Q: What is the target, and where does the binder sit?

A: It is a DUF4440 domain-containing protein from Bacteroidota, possibly just one domain. The binder, a nanobody, sits on a site built mostly from strands and neighbouring loops, with hydrophobic and charged side chains.

Q: Here is the target: MYCKDGMILPPGADIIKGREAIKQRWILPEGVSVPYHKITPTEISVKDNWAYDVGYYEGTSIKRNGDKVKFKGKYVIVWKKEDDDWKIYADAWNGIN

And the starting nanobody: QVQLQESGGGLVAAGGSLRLSCAASGNIFGILPEGWYRQAPGKERELVASILHGVITAYADSVKGRFTISRDNAKNTVYLAMASLKPEDTAVYYCAALVRVAFDDGGGPGLTKKYWGQGTQVTVSS

Predicted structure:
């Protein structure tokens, strides 16, 4: 999914580099579900083994305690084709209040 | 809850064709890359083809020119058209999709979650 040397740029935090560090950051809490999710890409373009992908995301998650959280935001993803697979090289996002 | 449902597998003679379908159920729209994977007996699961937002594709070398991945956004369905099938293509085929999730205060996604289908058997006889 992520490149071995991939990175994420979360809001309000430093850049996290490396597939293993990214996996540790993305541990899904038990009991959380996402009954609604939508991605709206606005621009995607390919150059050789690279692609950039810009868009919006929104959805609803249900926390373990049953609380519903609506979220929306915007993203830029840089994709790299690696081993015949499109993997995330860089993933930056932030919310829209 | 997101669910992926494959169909279209079966037994086919070498040189034949099949079209696999992967329908996403639940409230998923415009998901990040969708892909087809396969697993032959005694082997690791391998990527066959992937598609970013219905337009940007990638294929394993072993299937280039024979398989085509596509997406029908109106039906929320991803297809794998397989032609010139070989016995080596025999495997269980899985579809997979990524969704960006948020489980914090909605300021940013906490996880990109990968969902898998149940798998559909493709058997190519000589």
């Amino acid at each position: 999914m992520y490149c071995k040397d991939g990175m994420i740029l979360p809001p309000g935090a430093d850049i996290i580099k490396g597939r293993e560090a990214i996996k540790q950051r993305w541990i899904l809490p038990e009991g959380v579900s996402v009954p609604y999710h939508k991605i709206t890409p606005t621009e995607i373009s390919v150059k050789d083994n690279w692609a950039y992908d810009v868009g919006y995301y929104e959805g609803t998650s249900i926390k373990r305690n049953g609380d519903k959280v609506k979220f929306k935001g915007k993203y830029v993803i840089v994709w790299k084709k690696e081993d015949d697979d499109w993997k995330i090289y860089a993933d930056a996002w932030n919310g829209i209040n | 809850q997101v669910q992926l449902q494959e169909s279209g597998g079966g037994l086919v003679a070498a040189g034949g064709s099949l079209r696999l379908s992967c329908a996403a159920s639940g409230n998923i729209f415009g998901i990040l890359p969708e892909g087809w994977y396969r697993q032959a007996p005694g082997k690791e699961r391998e990527l066959v083809a992937s598609i970013l937002h219905g337009v940007i594709t990638a294929y394993a070398d072993s299937v280039k020119g024979r398989f085509t991945i596509s997406r029908d956004n109106a039906k929320n369905t991803v297809y794998l058209a397989m032609a010139s099938l070989k016995p080596e293509d025999t495997a269980v085929y899985y579809c997979a999709a990524l969704v960006r999730v948020a489980f914090d205060d909605g300021g940013g996604p906490g996880l990109t979650k990968k969902y898998w289908g149940q798998g559909t058997q493709v058997t190519v006889s000589s």

How should I read the results?

A: All structures and binding outcomes here are computed, not measured. Each round mutates the template, the best nanobody so far, and is compared with it. Numbering is sequential along each chain, not by an antibody scheme.

Q: What comes of tyrosine in place of Phe29 in CDR1, with asparagine in place of Asp105 in CDR3?

A: Predicted binding is weaker. Phe29 lies against the target's Tyr36 and pairs backbones with its His37 and Ile39, while Asp105 only grazes its Val69. The mutant cannot be placed reliably, so the cause is unclear.

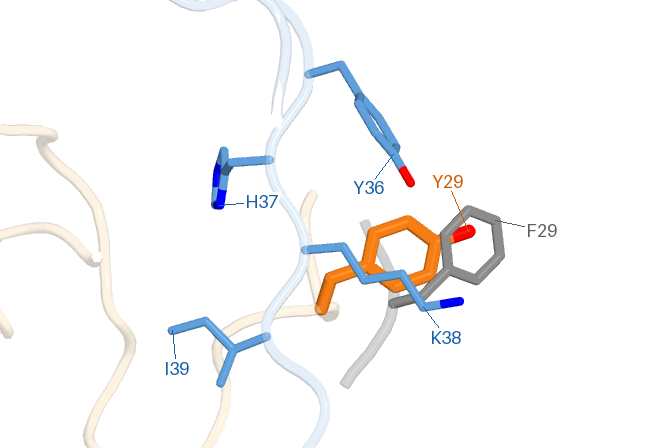
Tyrosine in place of Phe29 near the target's Tyr36 and Ile39, with old side chains gray, new ones orange and target residues blue. Each close-up shows one of several predicted models, with close polar atoms joined by dashes; some don't hold up in repeat predictions, and the text doesn't count them.

Q: And glutamate in place of Asn27, with isoleucine in place of Leu32, both in CDR1?

A: Computed binding goes down. Asn27 makes a backbone hydrogen bond with the target's His37, and Leu32 rests on its Ile39. Added charge or altered branching might disturb the loop, but the new pose is uncertain.

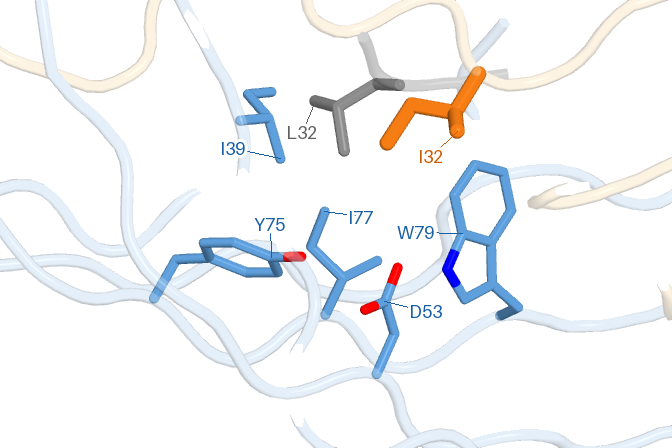
Isoleucine in place of Leu32, near the target's Ile39 and Trp79.

Q: Isoleucine in place of Pro33 in CDR1, and proline in place of Leu52 in CDR2?

A: The pair is predicted to impair binding. Both original residues press on the target's Trp79. Proline restricts the backbone and could distort CDR2, though no dependable pose shows this.

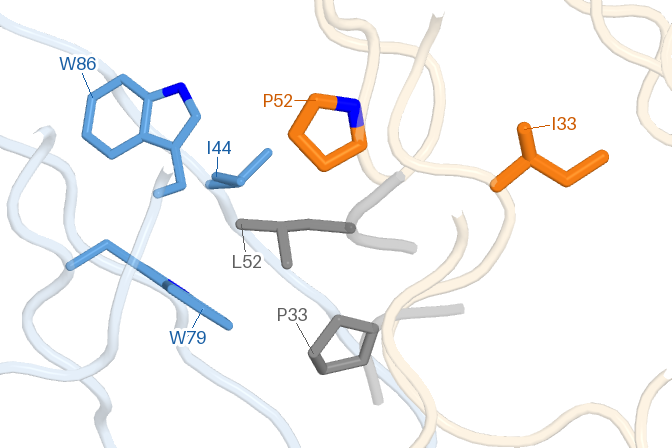
Proline in place of Leu52 and isoleucine in place of Pro33, by the target's Trp79.

Q: In CDR3, asparagine in place of Arg100 and tyrosine in place of Asp105?

A: This mutant is predicted to bind more weakly, and its placement is doubtful. Arg100 lies on the target's Tyr57 and forms a salt bridge with its Asp91, which short, neutral asparagine cannot reproduce.

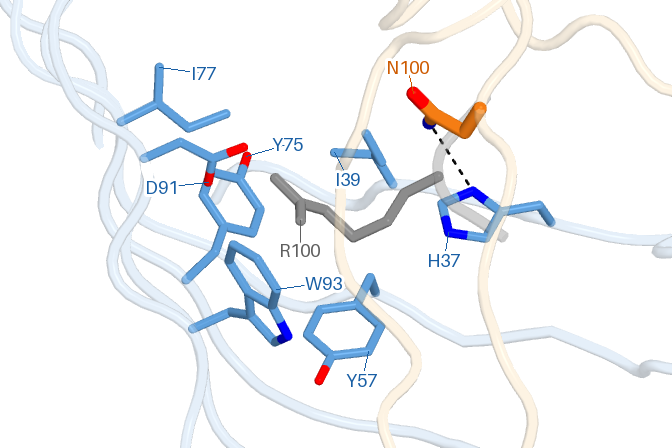
Asparagine in place of Arg100, near the target's Tyr57 and Asp91.

Q: What about histidine in place of Leu32, and tryptophan in place of Leu111 in CDR3?

A: They are predicted to weaken binding. Leu32 meets the target's Ile39, and Leu111 its Trp26 and Leu28. Rigid rings may fit these spots poorly, but no trustworthy pose emerges.

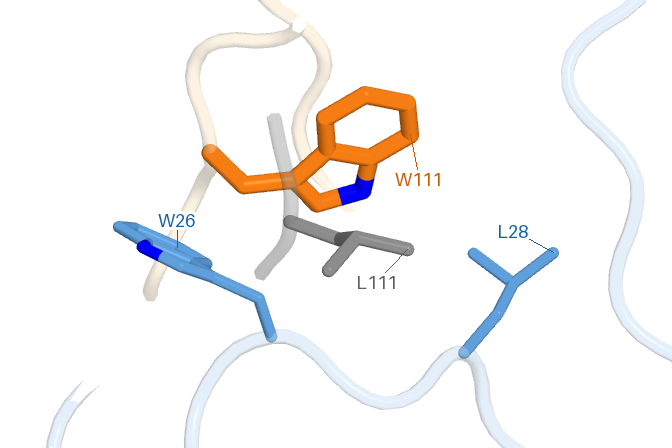
Tryptophan in place of Leu111, beside the target's Trp26 and Leu28.

Q: Tyrosine in place of Asp105, with arginine in place of Leu111?

A: Computed binding drops, with the pose unresolved. Arginine would bring charge to the target's hydrophobic Trp26 and Leu28, though the tyrosine could also be responsible.

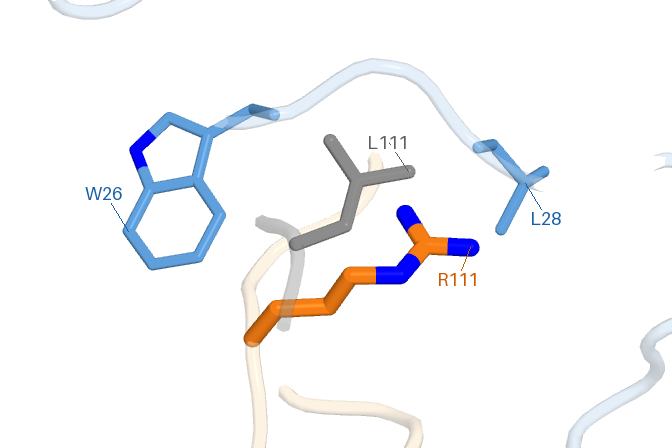
Arginine in place of Leu111, overlaid on the template's pose by the target's Trp26 and Leu28.

Q: Arginine in place of Ser50 in CDR2, and tryptophan in place of Gly106 in CDR3?

A: Predicted binding is weaker. Ser50 only skims the target's Asp85 and Trp86, and Gly106 its Lys72. Large replacements may lack room, a guess without a credible pose.

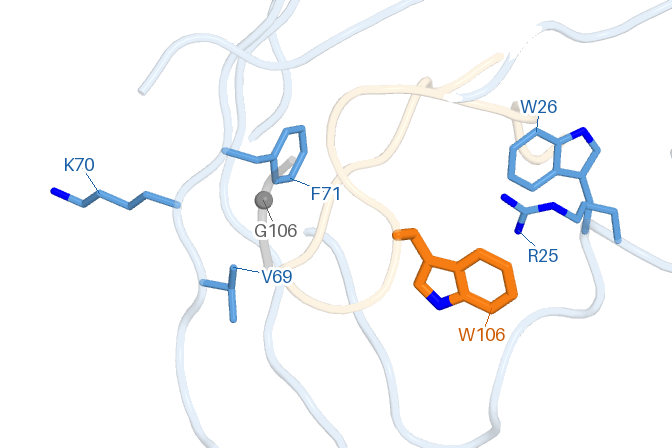
Tryptophan in place of Gly106, overlaid on the template's pose near the target's Val69 and Phe71.

Q: Valine in place of Pro33, and phenylalanine in place of Pro109 in CDR3?

A: Computed binding goes up sharply, and this becomes the template. Val33 keeps the contact with the target's Trp79. Pro109 hardly reached the target, whereas Phe109 packs against its Pro29.

The pose shifts too: the binder's Ala102 gains the target's Trp93 and its Phe103 gains Val34, while its Phe29 leaves Tyr36. Removing prolines may let the loops settle differently, but neither mutation can be credited alone.

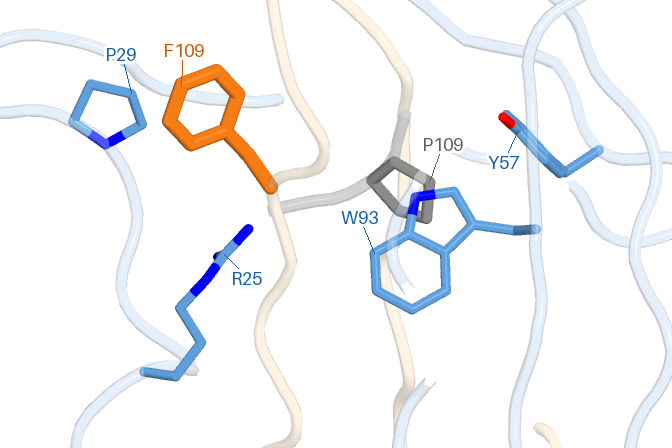
Phenylalanine in place of Pro109, with the target's Pro29 and Trp93.

Q: Histidine in place of Tyr59 in CDR2, and glutamate in place of Phe103 in CDR3?

A: These are predicted to impair binding. Either residue at 59 just brushes the target's Asp84. Phe103 nestles among the target's Leu28, Val34 and Phe71, and glutamate trades that for a salt bridge with its Arg25, probably poor compensation for lost hydrophobic packing.

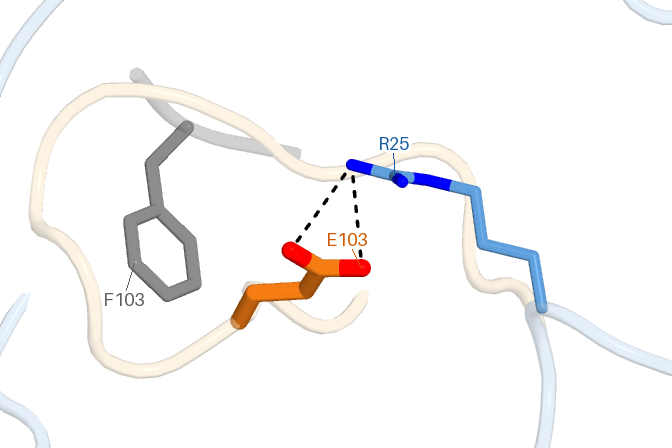
Glutamate in place of Phe103 by the target's Arg25, with the old binder overlaid on the new pose.

Q: Asparagine in place of Ala58 in CDR2, and phenylalanine in place of Gly110 in CDR3?

A: The mutant is predicted to bind more tightly and becomes the template. Alanine made little contact, but Asn58 hydrogen-bonds to the target's Lys81 and Asp84 backbone and rests on its Trp86. Gly110 offered only a backbone bond to the target's Ile27, while Phe110 lies against its Trp26 and Trp93. Both mutations plausibly help, each matching the local chemistry.

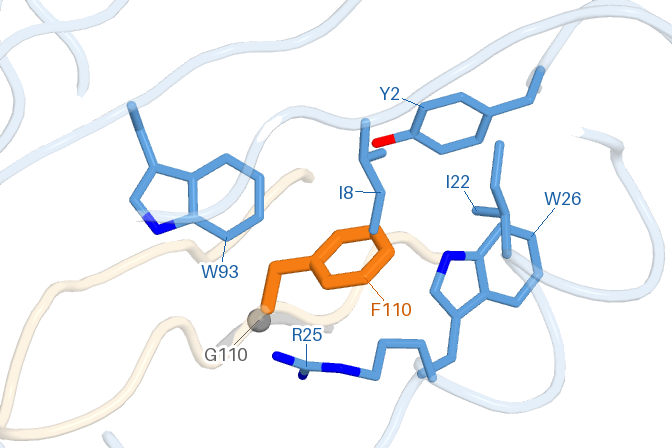
Phenylalanine in place of Gly110, with the target's Trp26 and Trp93.

Q: Valine in place of Ser50, and tyrosine in place of Thr112 in CDR3?

A: Predicted binding is much weaker. Position 50 stays marginal. Thr112 hydrogen-bonds to the target's Tyr2, whereas tyrosine reaches further and bonds to its Asp91. The binder's Arg100 loses its salt bridge to that aspartate, suggesting the tyrosine displaces a more valuable partner.

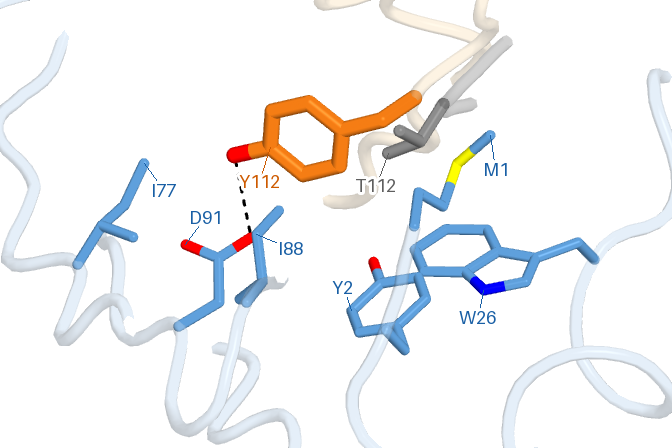
Tyrosine in place of Thr112, near the target's Tyr2 and Asp91.

Q: Threonine in place of Arg100, with histidine in place of Leu111?

A: Computed binding goes down. His111 still touches the target's Trp26 and adds a bond to its backbone. Thr100 keeps the target's His37 and Ile39 but loses Ile77 and the Asp91 salt bridge, a likely cost.

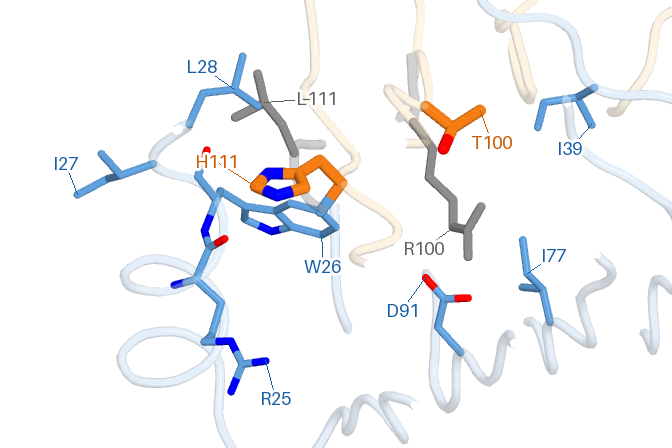
Threonine in place of Arg100 and histidine in place of Leu111, near the target's Asp91 and Trp26.

Q: Methionine in place of Leu32, and valine in place of Phe109?

A: Predicted binding is about the same, so the template stays. Flexible, hydrophobic methionine preserves leucine's contacts with the target's Ile39, Ile77 and Trp79 and adds Tyr75. In this template Phe109 touches the target only lightly, as does valine, so the ring seems dispensable.

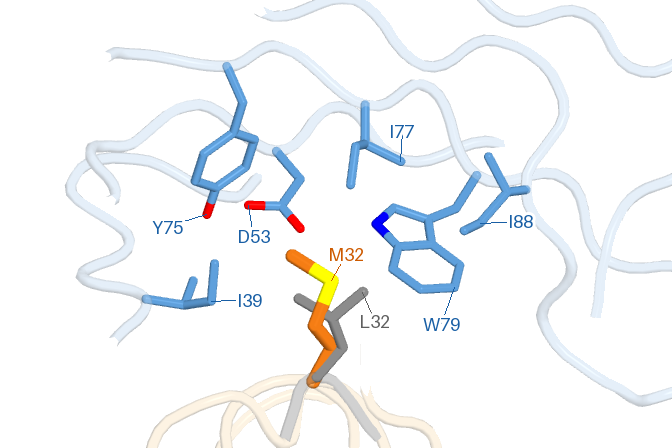
Methionine in place of Leu32, among the target's Ile39, Tyr75, Ile77 and Trp79.

Q: In CDR1, aspartate in place of Phe29 and asparagine in place of Gly30?

A: They are predicted to strengthen binding, and both enter the template. Like phenylalanine, Asp29 lies against the target's Lys38 and pairs backbones with its Ile39. Negative charge may suit that lysine, although no salt bridge appears. Asn30 exchanges glycine's backbone bond to the target's His37 for packing on His37 and Ile39.

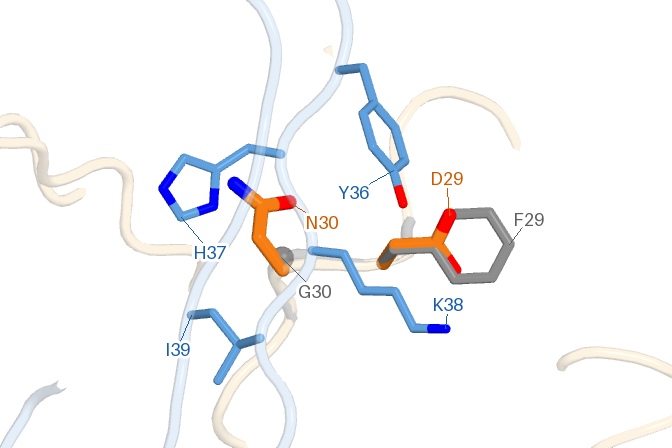
Aspartate in place of Phe29 and asparagine in place of Gly30, along the target's His37, Lys38 and Ile39.

Q: Aspartate in place of Leu52, with asparagine in place of Asp105?

A: Computed binding falls steeply, and no convincing pose remains. Leu52 covers the target's Trp79, where a charge is probably unwelcome. Asp105 now has a salt bridge to the target's Lys63, which asparagine cannot form.

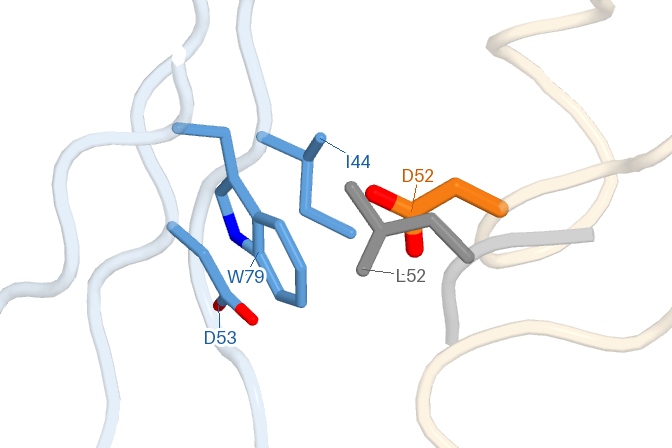
Aspartate in place of Leu52, near the target's Ile44, Asp53 and Trp79.

Q: Glutamine in place of Asp105, and asparagine in place of Phe110?

A: Computed binding hardly moves, leaving the template as it is. Gln105 swaps the salt bridge for a hydrogen bond to the target's Ser61 and contact with its Val69. Asn110 gives up much of the ring's packing but keeps the target's Trp93 and bonds to its Asp91 and Arg25 backbone. The new bonds may offset the losses.

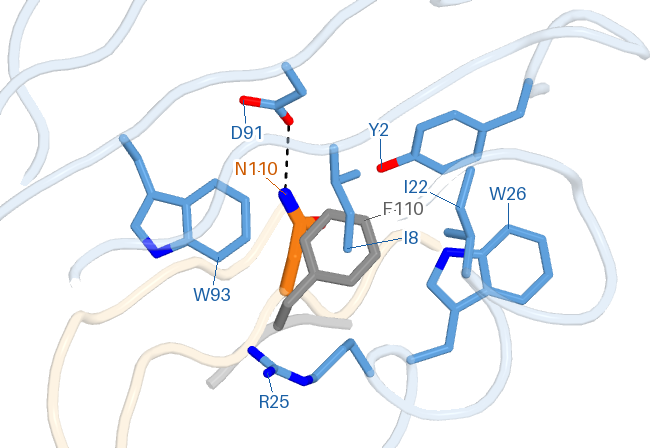
Asparagine in place of Phe110, near the target's Arg25, Asp91 and Trp93.

Q: Glycine in place of Arg100, and valine in place of Phe110?

A: This pair is predicted to weaken binding greatly. Glycine forfeits the target's Ile77 and Asp91. Valine scarcely reaches the aromatic patch around its Trp26 and has no polar side chain to compensate. The pose shifts, and the binder's Asp29 loses its contacts.

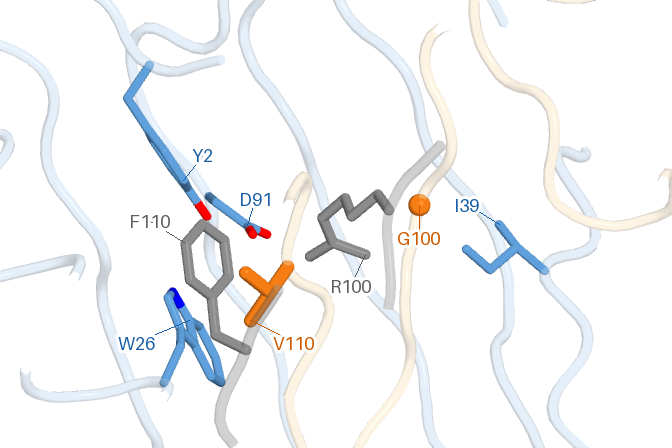
Valine in place of Phe110 and glycine in place of Arg100 near the target's Trp26 and Asp91, with the old binder overlaid on the new pose.

Q: In CDR3, arginine in place of Gly108 and methionine in place of Leu111?

A: Predicted binding is essentially unchanged, and neither is kept. Arg108 loses glycine's backbone bond to the target's Arg25, and Met111 loosens the contact with its Trp26. Neither contact seems decisive.

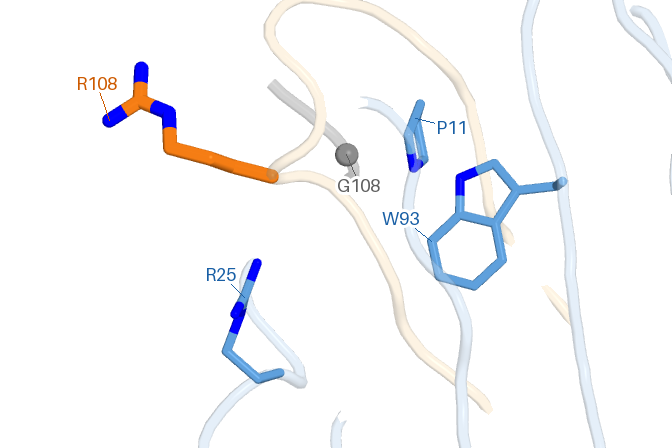
Arginine in place of Gly108, near the target's Arg25.

Q: Also in CDR3, tyrosine in place of Leu98 and tyrosine in place of Phe109?

A: The mutant is predicted to bind far more weakly. Tyr109 meets the target's Pro29, as phenylalanine does in this template. Position 98, however, moves from the target's Trp79 to its Met1, and the binder's Leu32 and Tyr37 lose the target's Ile39 and Asp85, respectively. Bulk at 98 may disrupt this packing, though the mutations are not separated.

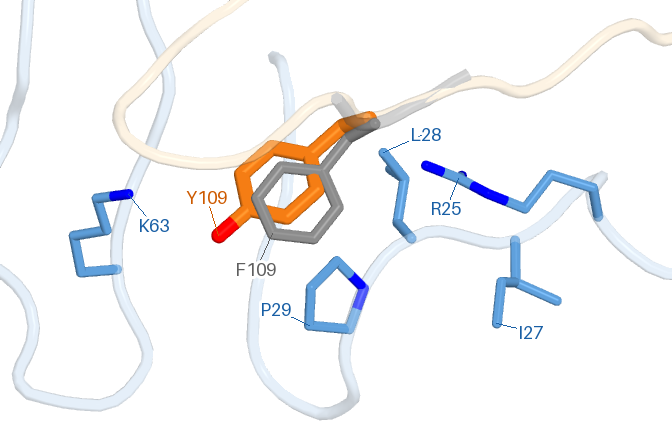
Tyrosine in place of Phe109, by the target's Pro29.

Q: Which design comes out best?

A: The template with Asp29, Asn30, Val33, Asn58, Phe109 and Phe110. Its modelled interface is confident, and its predicted binding is much stronger than at the start.

Its sequence: QVQLQESGGGLVAAGGSLRLSCAASGNIDNILVEGWYRQAPGKERELVASILHGVITNYADSVKGRFTISRDNAKNTVYLAMASLKPEDTAVYYCAALVRVAFDDGGGFFLTKKYWGQGTQVTVSS

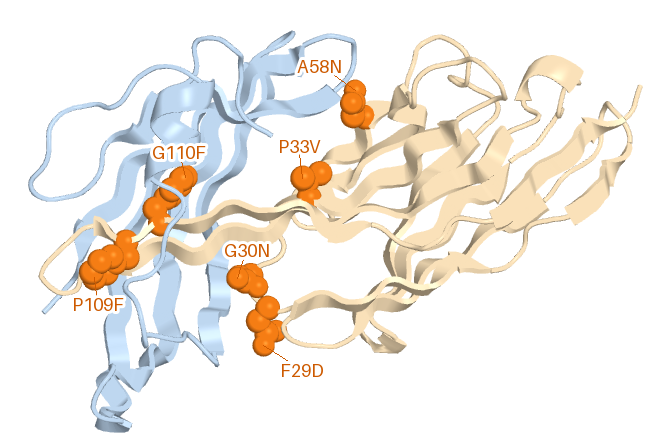
The final complex, target pale blue and binder pale orange, with mutated side chains as orange spheres.

Q: So what does this target want from a binder?

A: With the caveat that mutations come in pairs, the predictions favor leucine at binder positions 52 and 98 against the target's Trp79, and leucine or methionine at 32. They favor Arg100 reaching the target's Asp91, and Phe103 in the patch formed by its Leu28, Val34 and Phe71. Position 110 suits phenylalanine against the target's tryptophans, or an asparagine that can hydrogen-bond.

At the edges, they favor polar residues: Asn58 by the target's Lys81, and Asp29 with Asn30 along its His37 to Ile39 strand. Valine at 33 and phenylalanine or valine at 109 are preferred to the starting prolines.

They argue against shortening Arg100, putting charge at 52 or 103, placing rings at 32 or 111, and adding bulk at 50, 98 or 112.